Interviewer: The target is a DUF3168 domain-containing protein from Pseudomonadota, and its site is mostly beta strands, bordered by a helix and a loop.

The target sequence: MTSAALELQKALLARLKADNSLEKLVSGRIYDRVPPKAEFPYVTLGSSNIYDWSTATERGSEHLFTLNIWNRASGRKSVFEIMNVIEQLLMPRQLALNGHRLINLDLQYSQARAEDNRDGYLGMLRYRAVTEEIPA

The starting minibinder, 71 residues long: DDDDDDDDDDVFETYFYFKEKGSISVDLTKKAYKRIMSFFPENPYATEEEMVARILKVAKENGAKPILRPN

A model of the two together, with the target as the first chain:
Amino acid sequence: MTSAALELQKALLARLKADNSLEKLVSGRIYDRVPPKAEFPYVTLGSSNIYDWSTATERGSEHLFTLNIWNRASGRKSVFEIMNVIEQLLMPRQLALNGHRLINLDLQYSQARAEDNRDGYLGMLRYRAVTEEIPA
Amino acid sequence: DDDDDDDDDDVFETYFYFKEKGSISVDLTKKAYKRIMSFFPENPYATEEEMVARILKVAKENGAKPILRPN
Repeated sequence: MTSAALELQKALLARLKADNSLEKLVSGRIYDRVPPKAEFPYVTLGSSNIYDWSTATERGSEHLFTLNIWNRASGRKSVFEIMNVIEQLLMPRQLALNGHRLINLDLQYSQARAEDNRDGYLGMLRYRAVTEEIPA
Repeated sequence: DDDDDDDDDDVFETYFYFKEKGSISVDLTKKAYKRIMSFFPENPYATEEEMVARILKVAKENGAKPILRPN
């Protein structure tokens, strides 16, 4: 039995890593765990909360997760460009989850800000996904 | 020029984007930002109106002047 959270994370990273437009912007720097001294820009899968979303007949999960886009303080335009590409990339709701079915994937809100006093610029996309377990 | 001991008053330009309500640009201290961001995970079903209201309330309490651009 595979975890819905793990399969969603795998599918998200795989989808992001496969896109040519995003590749051109971040040079493949899409991380679950940021390596030491990671070069900018990069994308990470941030915090995630998972809730039961089962019905009487279907076992399901609601996932509230964040994608973070990091660049140097001077990289505001780049961060917005990366955010736009990711939003368009995820709009069709086409993620392959092993043992689970993606029911919904919606952007809830996004934000962008200077992150520390002078050294970084951060974009954030907050998503809601609903998955259902595929019966054996 | 050195009589200010409020080092945590540094502000950072912050943008919030909502599908229906448009965008908010506001300069926030780290403290104000954390007060806004603590609300969102605790209220996963908040409407855009509720999220905007929280941002504006915290901004006002901290003397910040948000710029709203409706869709």

How do they meet?

Designer: The binder's first strand pairs with a target strand, Tyr15 and Tyr17 making backbone hydrogen bonds to target Ala112 and Ser110. All structures and binding changes here come from a computational model's assessment of each variant's interface, not from measurement.

Interviewer: Each step starts from the best design so far, the baseline. Should F12M with F16L go into the affinity-maturation round?

Designer: No, the pair is predicted to undermine binding. Met12 keeps phenylalanine's contact with target Asp116 and adds Arg113, while Leu16 still rests on target Gln111. The contacts don't explain the drop.

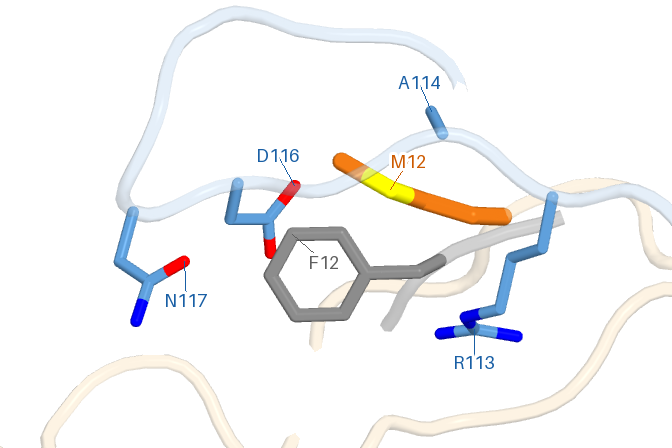
F12M near target Arg113, Ala114 and Asp116, with the old side chain gray, the new one orange and target residues blue. Throughout, dashed lines are the polar contacts of just the one model drawn; the description keeps to bonds found in a majority of the models.

Interviewer: Can I order Y15S with M37K without worrying about losing binding?

Designer: No, predicted binding drops sharply. Binder Tyr15 lies against target Arg76, Phe80 and Ala112, and Met37 against target Gln111 and Met124. The variant has no reliable placement; shrinking one side chain and charging the other may remove too much nonpolar packing.

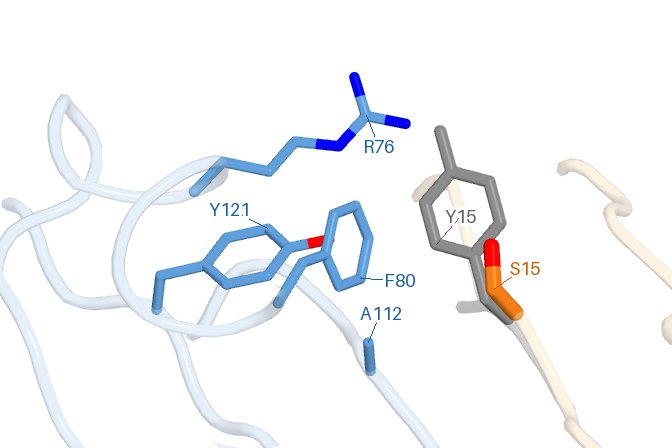
Y15S near target Arg76, Phe80, Ala112 and Tyr121.

Interviewer: Which way does Y15I shift affinity?

Designer: Steeply upward in the prediction, making this the baseline. Ile15 gives up tyrosine's hydrogen bond to target Arg76 but keeps the Phe80 contact and backbone pairing. Binder Glu13 gains hydrogen bonds to target Ala114 and Tyr121. Beta-branched isoleucine favors strands, which may help this stretch settle.

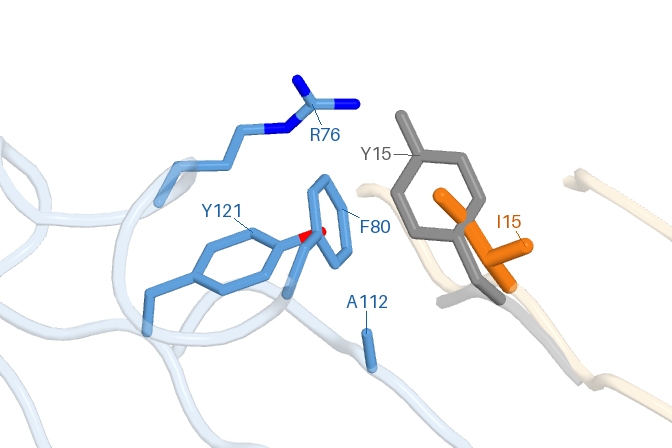
Y15I beside target Arg76, Phe80, Ala112 and Tyr121.

Interviewer: Is E13S worth synthesizing for tighter binding?

Designer: No, it is expected to bind far worse. Binder Glu13 forms a salt bridge with target Arg76 and a hydrogen bond with Tyr121. The variant's position is uncertain, but short, neutral serine cannot supply that salt bridge.

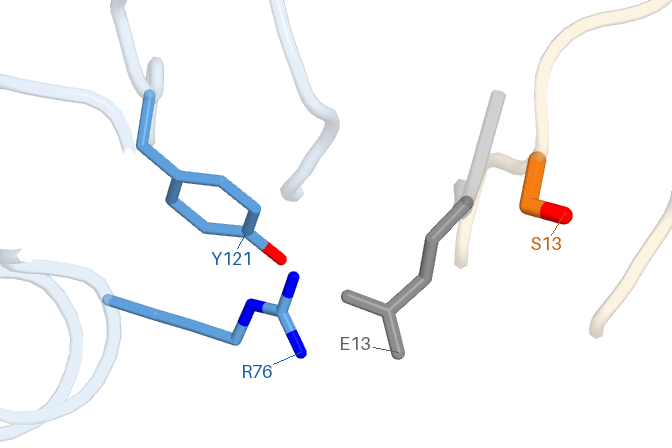
E13S with target Arg76 and Tyr121.

Interviewer: Does Y17K belong in the maturation round?

Designer: Not on this baseline, where modelled binding falls heavily. Lys17 keeps the backbone bond to target Ser110 but loses tyrosine's packing there. Binder Glu13 also loses its bonds to target Ala114 and Tyr121, and binder Pro44 leaves target Leu64, suggesting a wider shift.

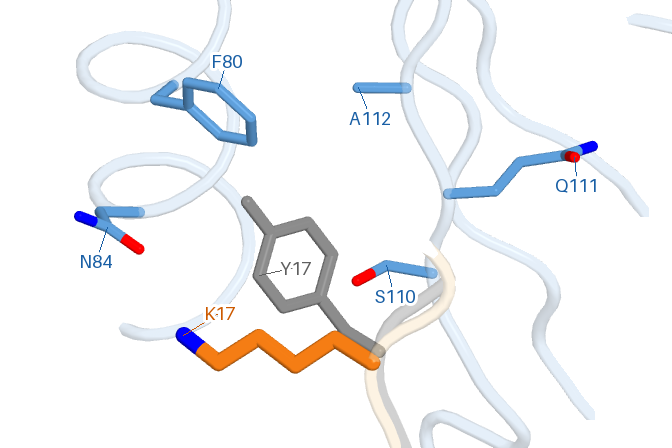
Y17K near target Phe80, Asn84 and Ser110.

Interviewer: Can I safely order F16W with K19P?

Designer: Yes, predicted binding improves, and both join the baseline. Trp16 spans target Tyr109 and Gln111, where phenylalanine meets only Gln111. In the following loop, Pro19 rests on target Gln108, whereas lysine just grazes Leu107. A broader ring or a stiffer loop could be responsible, despite a few contacts lost elsewhere.

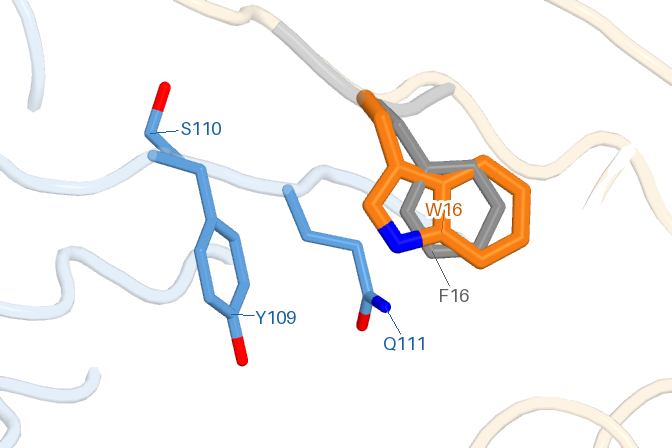
F16W beside target Tyr109, Ser110 and Gln111.

Interviewer: In which direction do Y17K and Y45H together move affinity?

Designer: Upward, as computed, so both are carried forward. Binder His45, in a loop, keeps tyrosine's hydrogen bond to target Glu62 and now nestles against Tyr51 and Leu64. Binder position 17 makes only its backbone bond before and after, so lysine may now have less to lose. The new contacts point toward histidine, but this step doesn't isolate it.

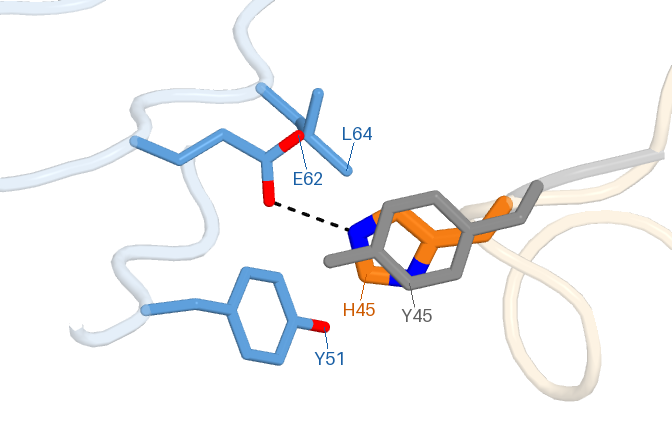
Y45H among target Tyr51, Glu62 and Leu64.

Interviewer: Is P19L worth making?

Designer: No, predicted binding is much weaker. Binder Pro19 sits against target Gln108, and the leucine variant finds no dependable arrangement. Proline's ring restricts the backbone, perhaps holding the loop in a way leucine cannot.

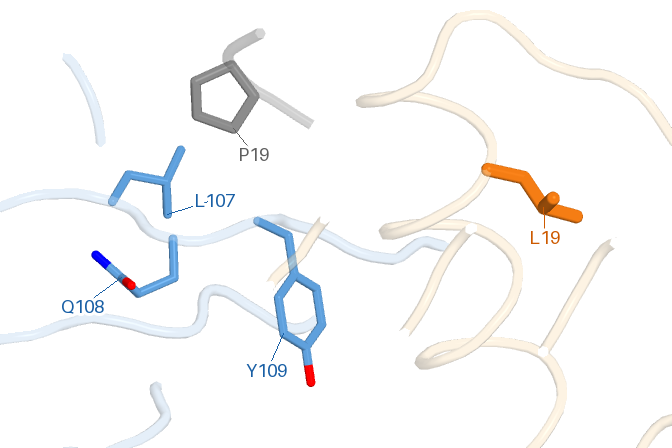
P19L overlaid on the baseline pose, near target Leu107, Gln108 and Tyr109.

Interviewer: Should W16K with H45K go forward?

Designer: No, they severely undermine modelled binding. The binder loses the rings that meet target Tyr109 and Gln111 at one spot and Tyr51 and Leu64 at another. No trustworthy complex emerges, but flexible, charged lysines are plausibly poor substitutes for flat surfaces.

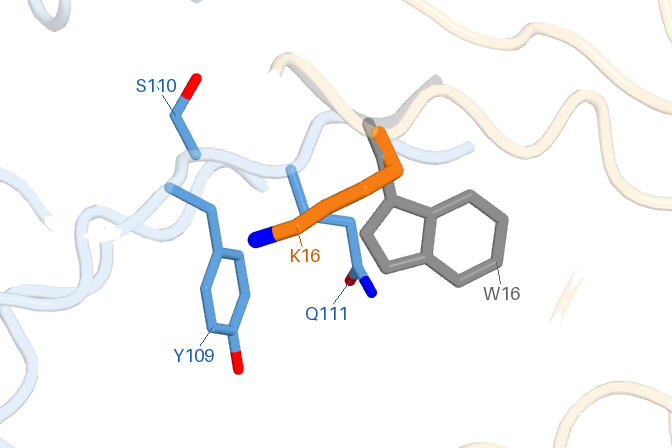
W16K overlaid on the baseline pose, near target Tyr109, Ser110 and Gln111.

Interviewer: Can I order E13R with T14R without risking binding?

Designer: No, a large loss is predicted. Binder Glu13 pairs with target Arg76, and Thr14 touches target Gln111 and Arg113. The new contacts are uncertain, though adding two positive charges beside those arginines probably causes repulsion.

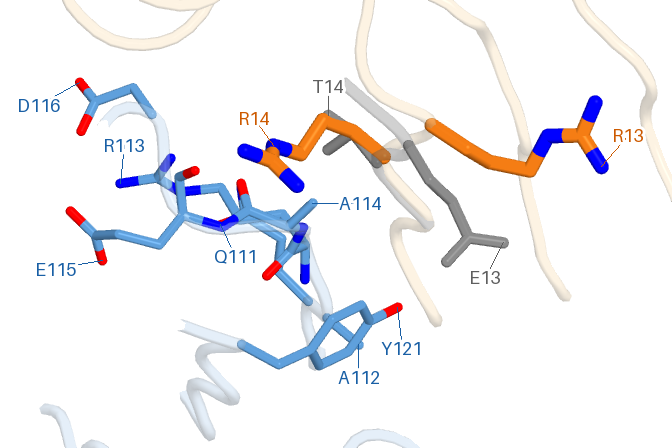
E13R and T14R overlaid on the baseline pose, near target Gln111, Arg113 and Tyr121.

Interviewer: Where does affinity go with T14V and K17Y?

Designer: In neither direction, by the prediction, so the baseline stays. Valine, shaped like threonine, touches the same target Gln111 and Arg113, and Tyr17 retains the backbone bond to target Ser110. Binder Glu13 loses its bonds to target Ala114 and Tyr121 without evident net cost.

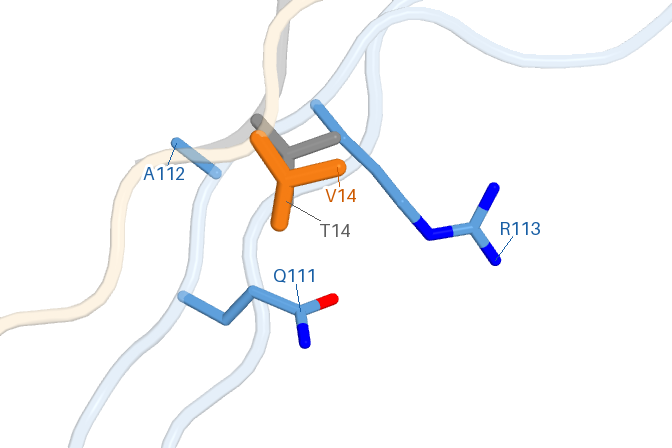
T14V beside target Gln111, Ala112 and Arg113.

Interviewer: Would K17A with E48W repay synthesis?

Designer: No, it is expected to bind much worse. Binder Lys17 bonds to target Ser110 through its backbone, and Glu48, in the binder's third helix, only brushes target Gln108. The variant cannot be placed reliably, and those modest contacts leave the loss unexplained.

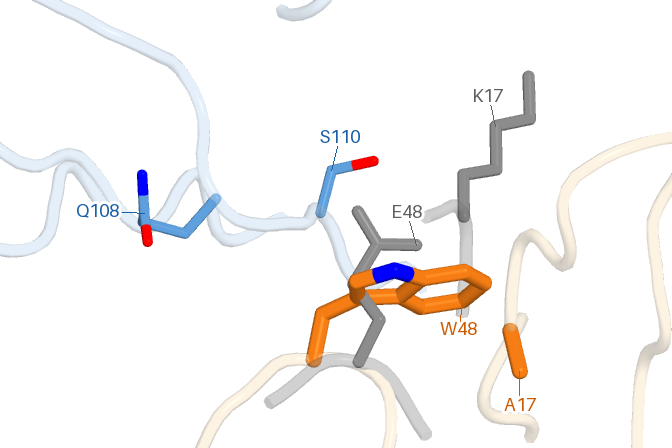
K17A and E48W overlaid on the baseline pose, near target Gln108 and Ser110.

Interviewer: Should F12V enter the maturation round?

Designer: It's optional; predicted binding seems unaffected, and the baseline keeps Phe12. Valine trades contact with target Asp116 for packing and a backbone hydrogen bond with Arg113. Other hydrogen bonds come and go, perhaps cancelling out, and binder Glu13 again loses those to target Ala114 and Tyr121.

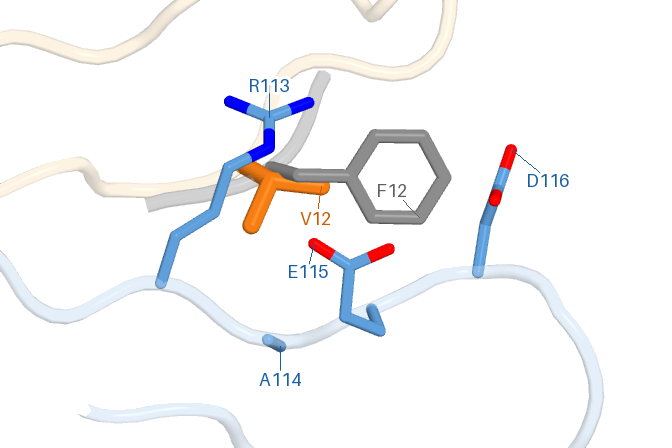
F12V near target Arg113, Ala114, Glu115 and Asp116.

Interviewer: Is E13S with I15Y a safe order?

Designer: No, computed binding drops. Tyr15 keeps the backbone pairing and touches target Phe80, which Ile15 no longer does in this baseline. Ser13, however, loses the links to target Arg76, Ala114 and Tyr121. Earlier steps disfavor each replacement, so both may contribute.

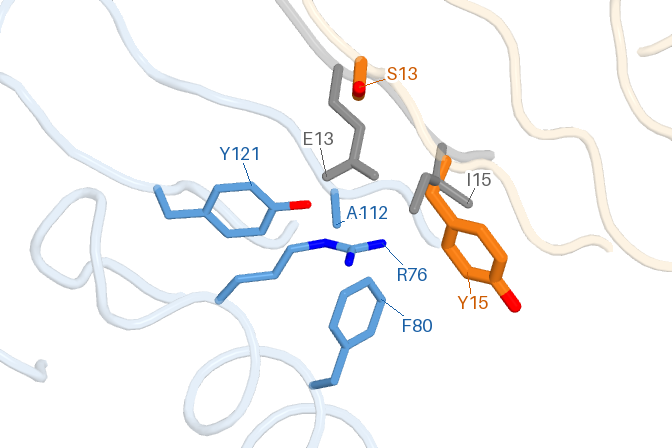
E13S and I15Y near target Arg76, Phe80, Ala112 and Tyr121.

Interviewer: Predict how M51A shifts affinity.

Designer: It is predicted to stay level, and the baseline stands. Met51, in the binder's third helix, leans on target Tyr109, while alanine makes no lasting contact. Binder Trp16, Phe18 and Phe40 also cover that tyrosine, which may make methionine dispensable.

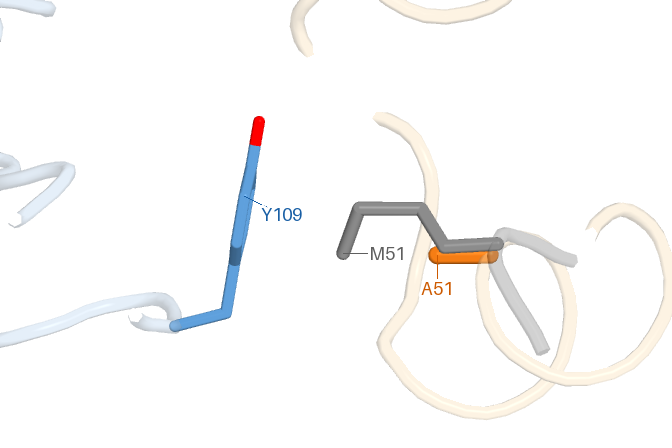
M51A beside target Tyr109.

Interviewer: Is K17R with M51R worth synthesizing for a tighter binder?

Designer: Probably not; modelled binding looks unchanged, so neither is kept. Arg17 adds a salt bridge to target Glu87, and Arg51 meets target Tyr109 as methionine does, but binder Trp16 loses that tyrosine. Gain and loss may offset each other.

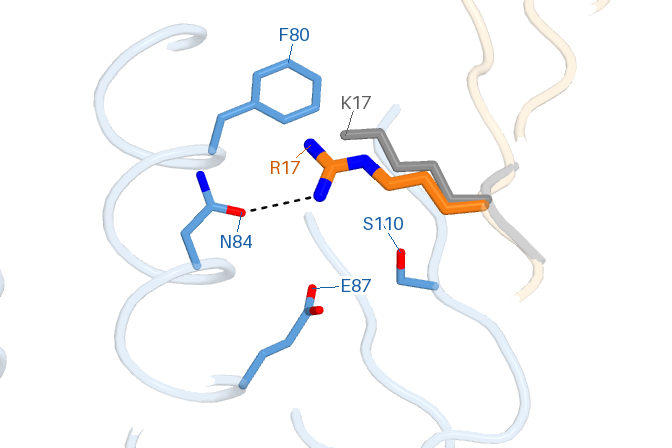
K17R near target Phe80, Asn84, Glu87 and Ser110.

Interviewer: Do W16Y and H45N belong in the maturation round?

Designer: No, together they weaken predicted binding. The smaller Tyr16 keeps target Gln111 but loses Tyr109, and Asn45 holds none of histidine's contacts with target Tyr51, Glu62 and Leu64. Either loss of coverage could account for it.

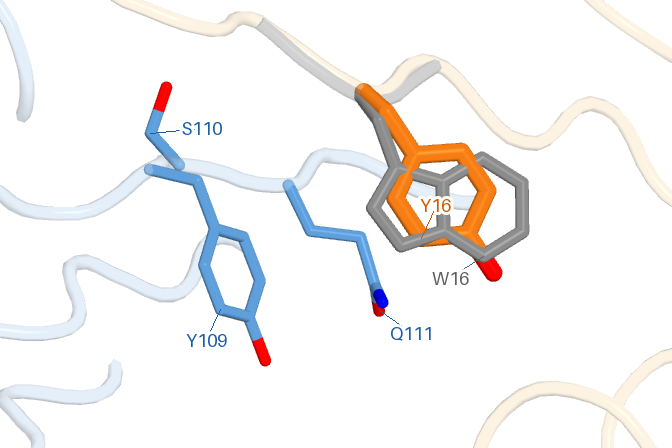
W16Y beside target Tyr109, Ser110 and Gln111.

Interviewer: Can I order E13R with K17E and keep binding?

Designer: No, it is predicted to fall steeply. Arg13 loses glutamate's bonds to target Arg76, Ala114 and Tyr121, while Glu17 preserves the backbone bond to target Ser110. The charge reversal at binder position 13 is the likelier cause, though it isn't isolated.

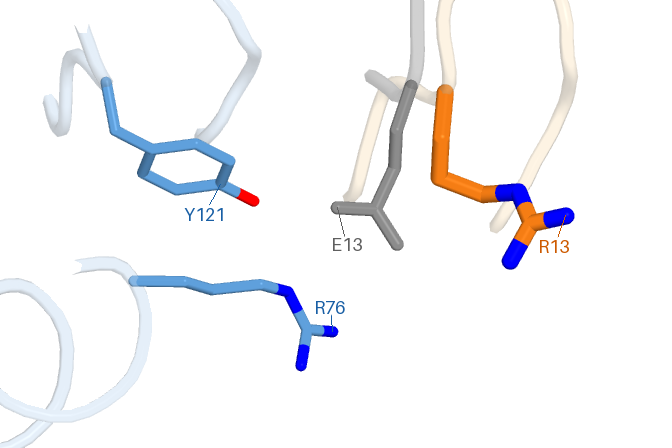
E13R with target Arg76 and Tyr121.

Interviewer: Which way do E13D and P19G move affinity?

Designer: Downward, as modelled. Asp13 keeps the charge but only skims target Arg76, without the salt bridge, and Gly19 loses proline's contact with target Gln108. Aspartate may be too short, glycine too flexible, or both.

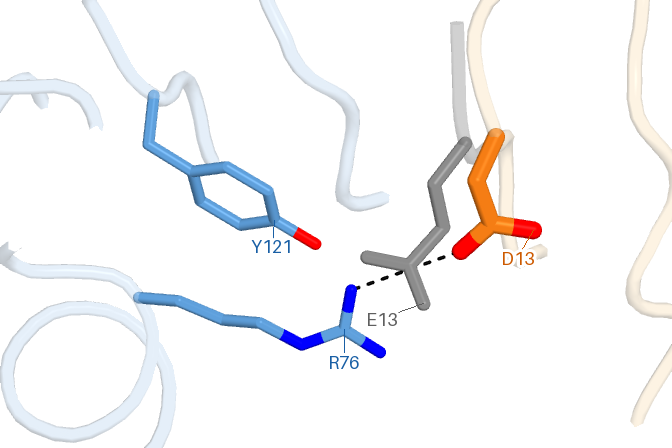
E13D with target Arg76 and Tyr121.

Interviewer: Which design comes out best overall?

Designer: The one carrying Y15I, F16W, Y17K, K19P and Y45H. It is predicted to bind far better than the start, with a confidently modelled interface.

Its sequence: DDDDDDDDDDVFETIWKFPEKGSISVDLTKKAYKRIMSFFPENPHATEEEMVARILKVAKENGAKPILRPN

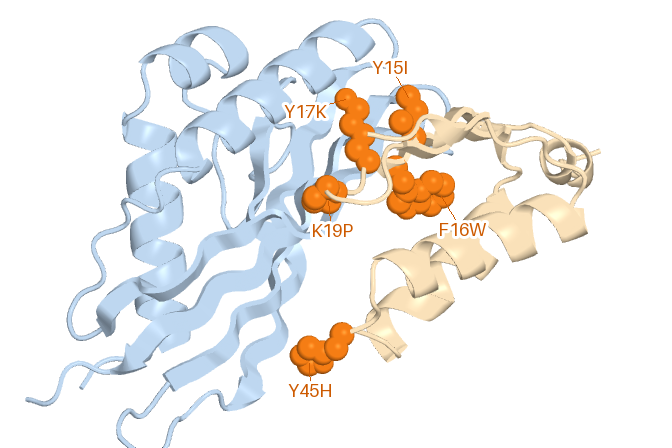
The whole final complex, with the target pale blue, the binder pale orange and side chains that differ from the start as orange spheres.

Interviewer: What does this target want from a binder?

Designer: The predictions favor a strand whose positions 13, 15 and 17 pair with the backbone of target Ala114, Ala112 and Ser110. Single replacements support glutamate at binder position 13, isoleucine over tyrosine at 15, and proline over leucine at 19. Glutamate's salt bridge to target Arg76 appears to matter more than its hydrogen bonds, which can go without a net penalty.

Paired replacements suggest, less directly, a broad aromatic ring at binder position 16, over target Tyr109 and Gln111, and histidine at binder position 45, against target Tyr51, Glu62 and Leu64. Binder positions 12 and 51 tolerate the alternatives tried, and 14 accepts valine in a paired change. Position 17 depends on context: lysine is costly early on, yet later designs with lysine, tyrosine or arginine fare alike.

The predictions argue against shortening binder Glu13 or reversing its charge, giving up Pro19, and trading the rings at 16 and 45 together for smaller or positively charged side chains.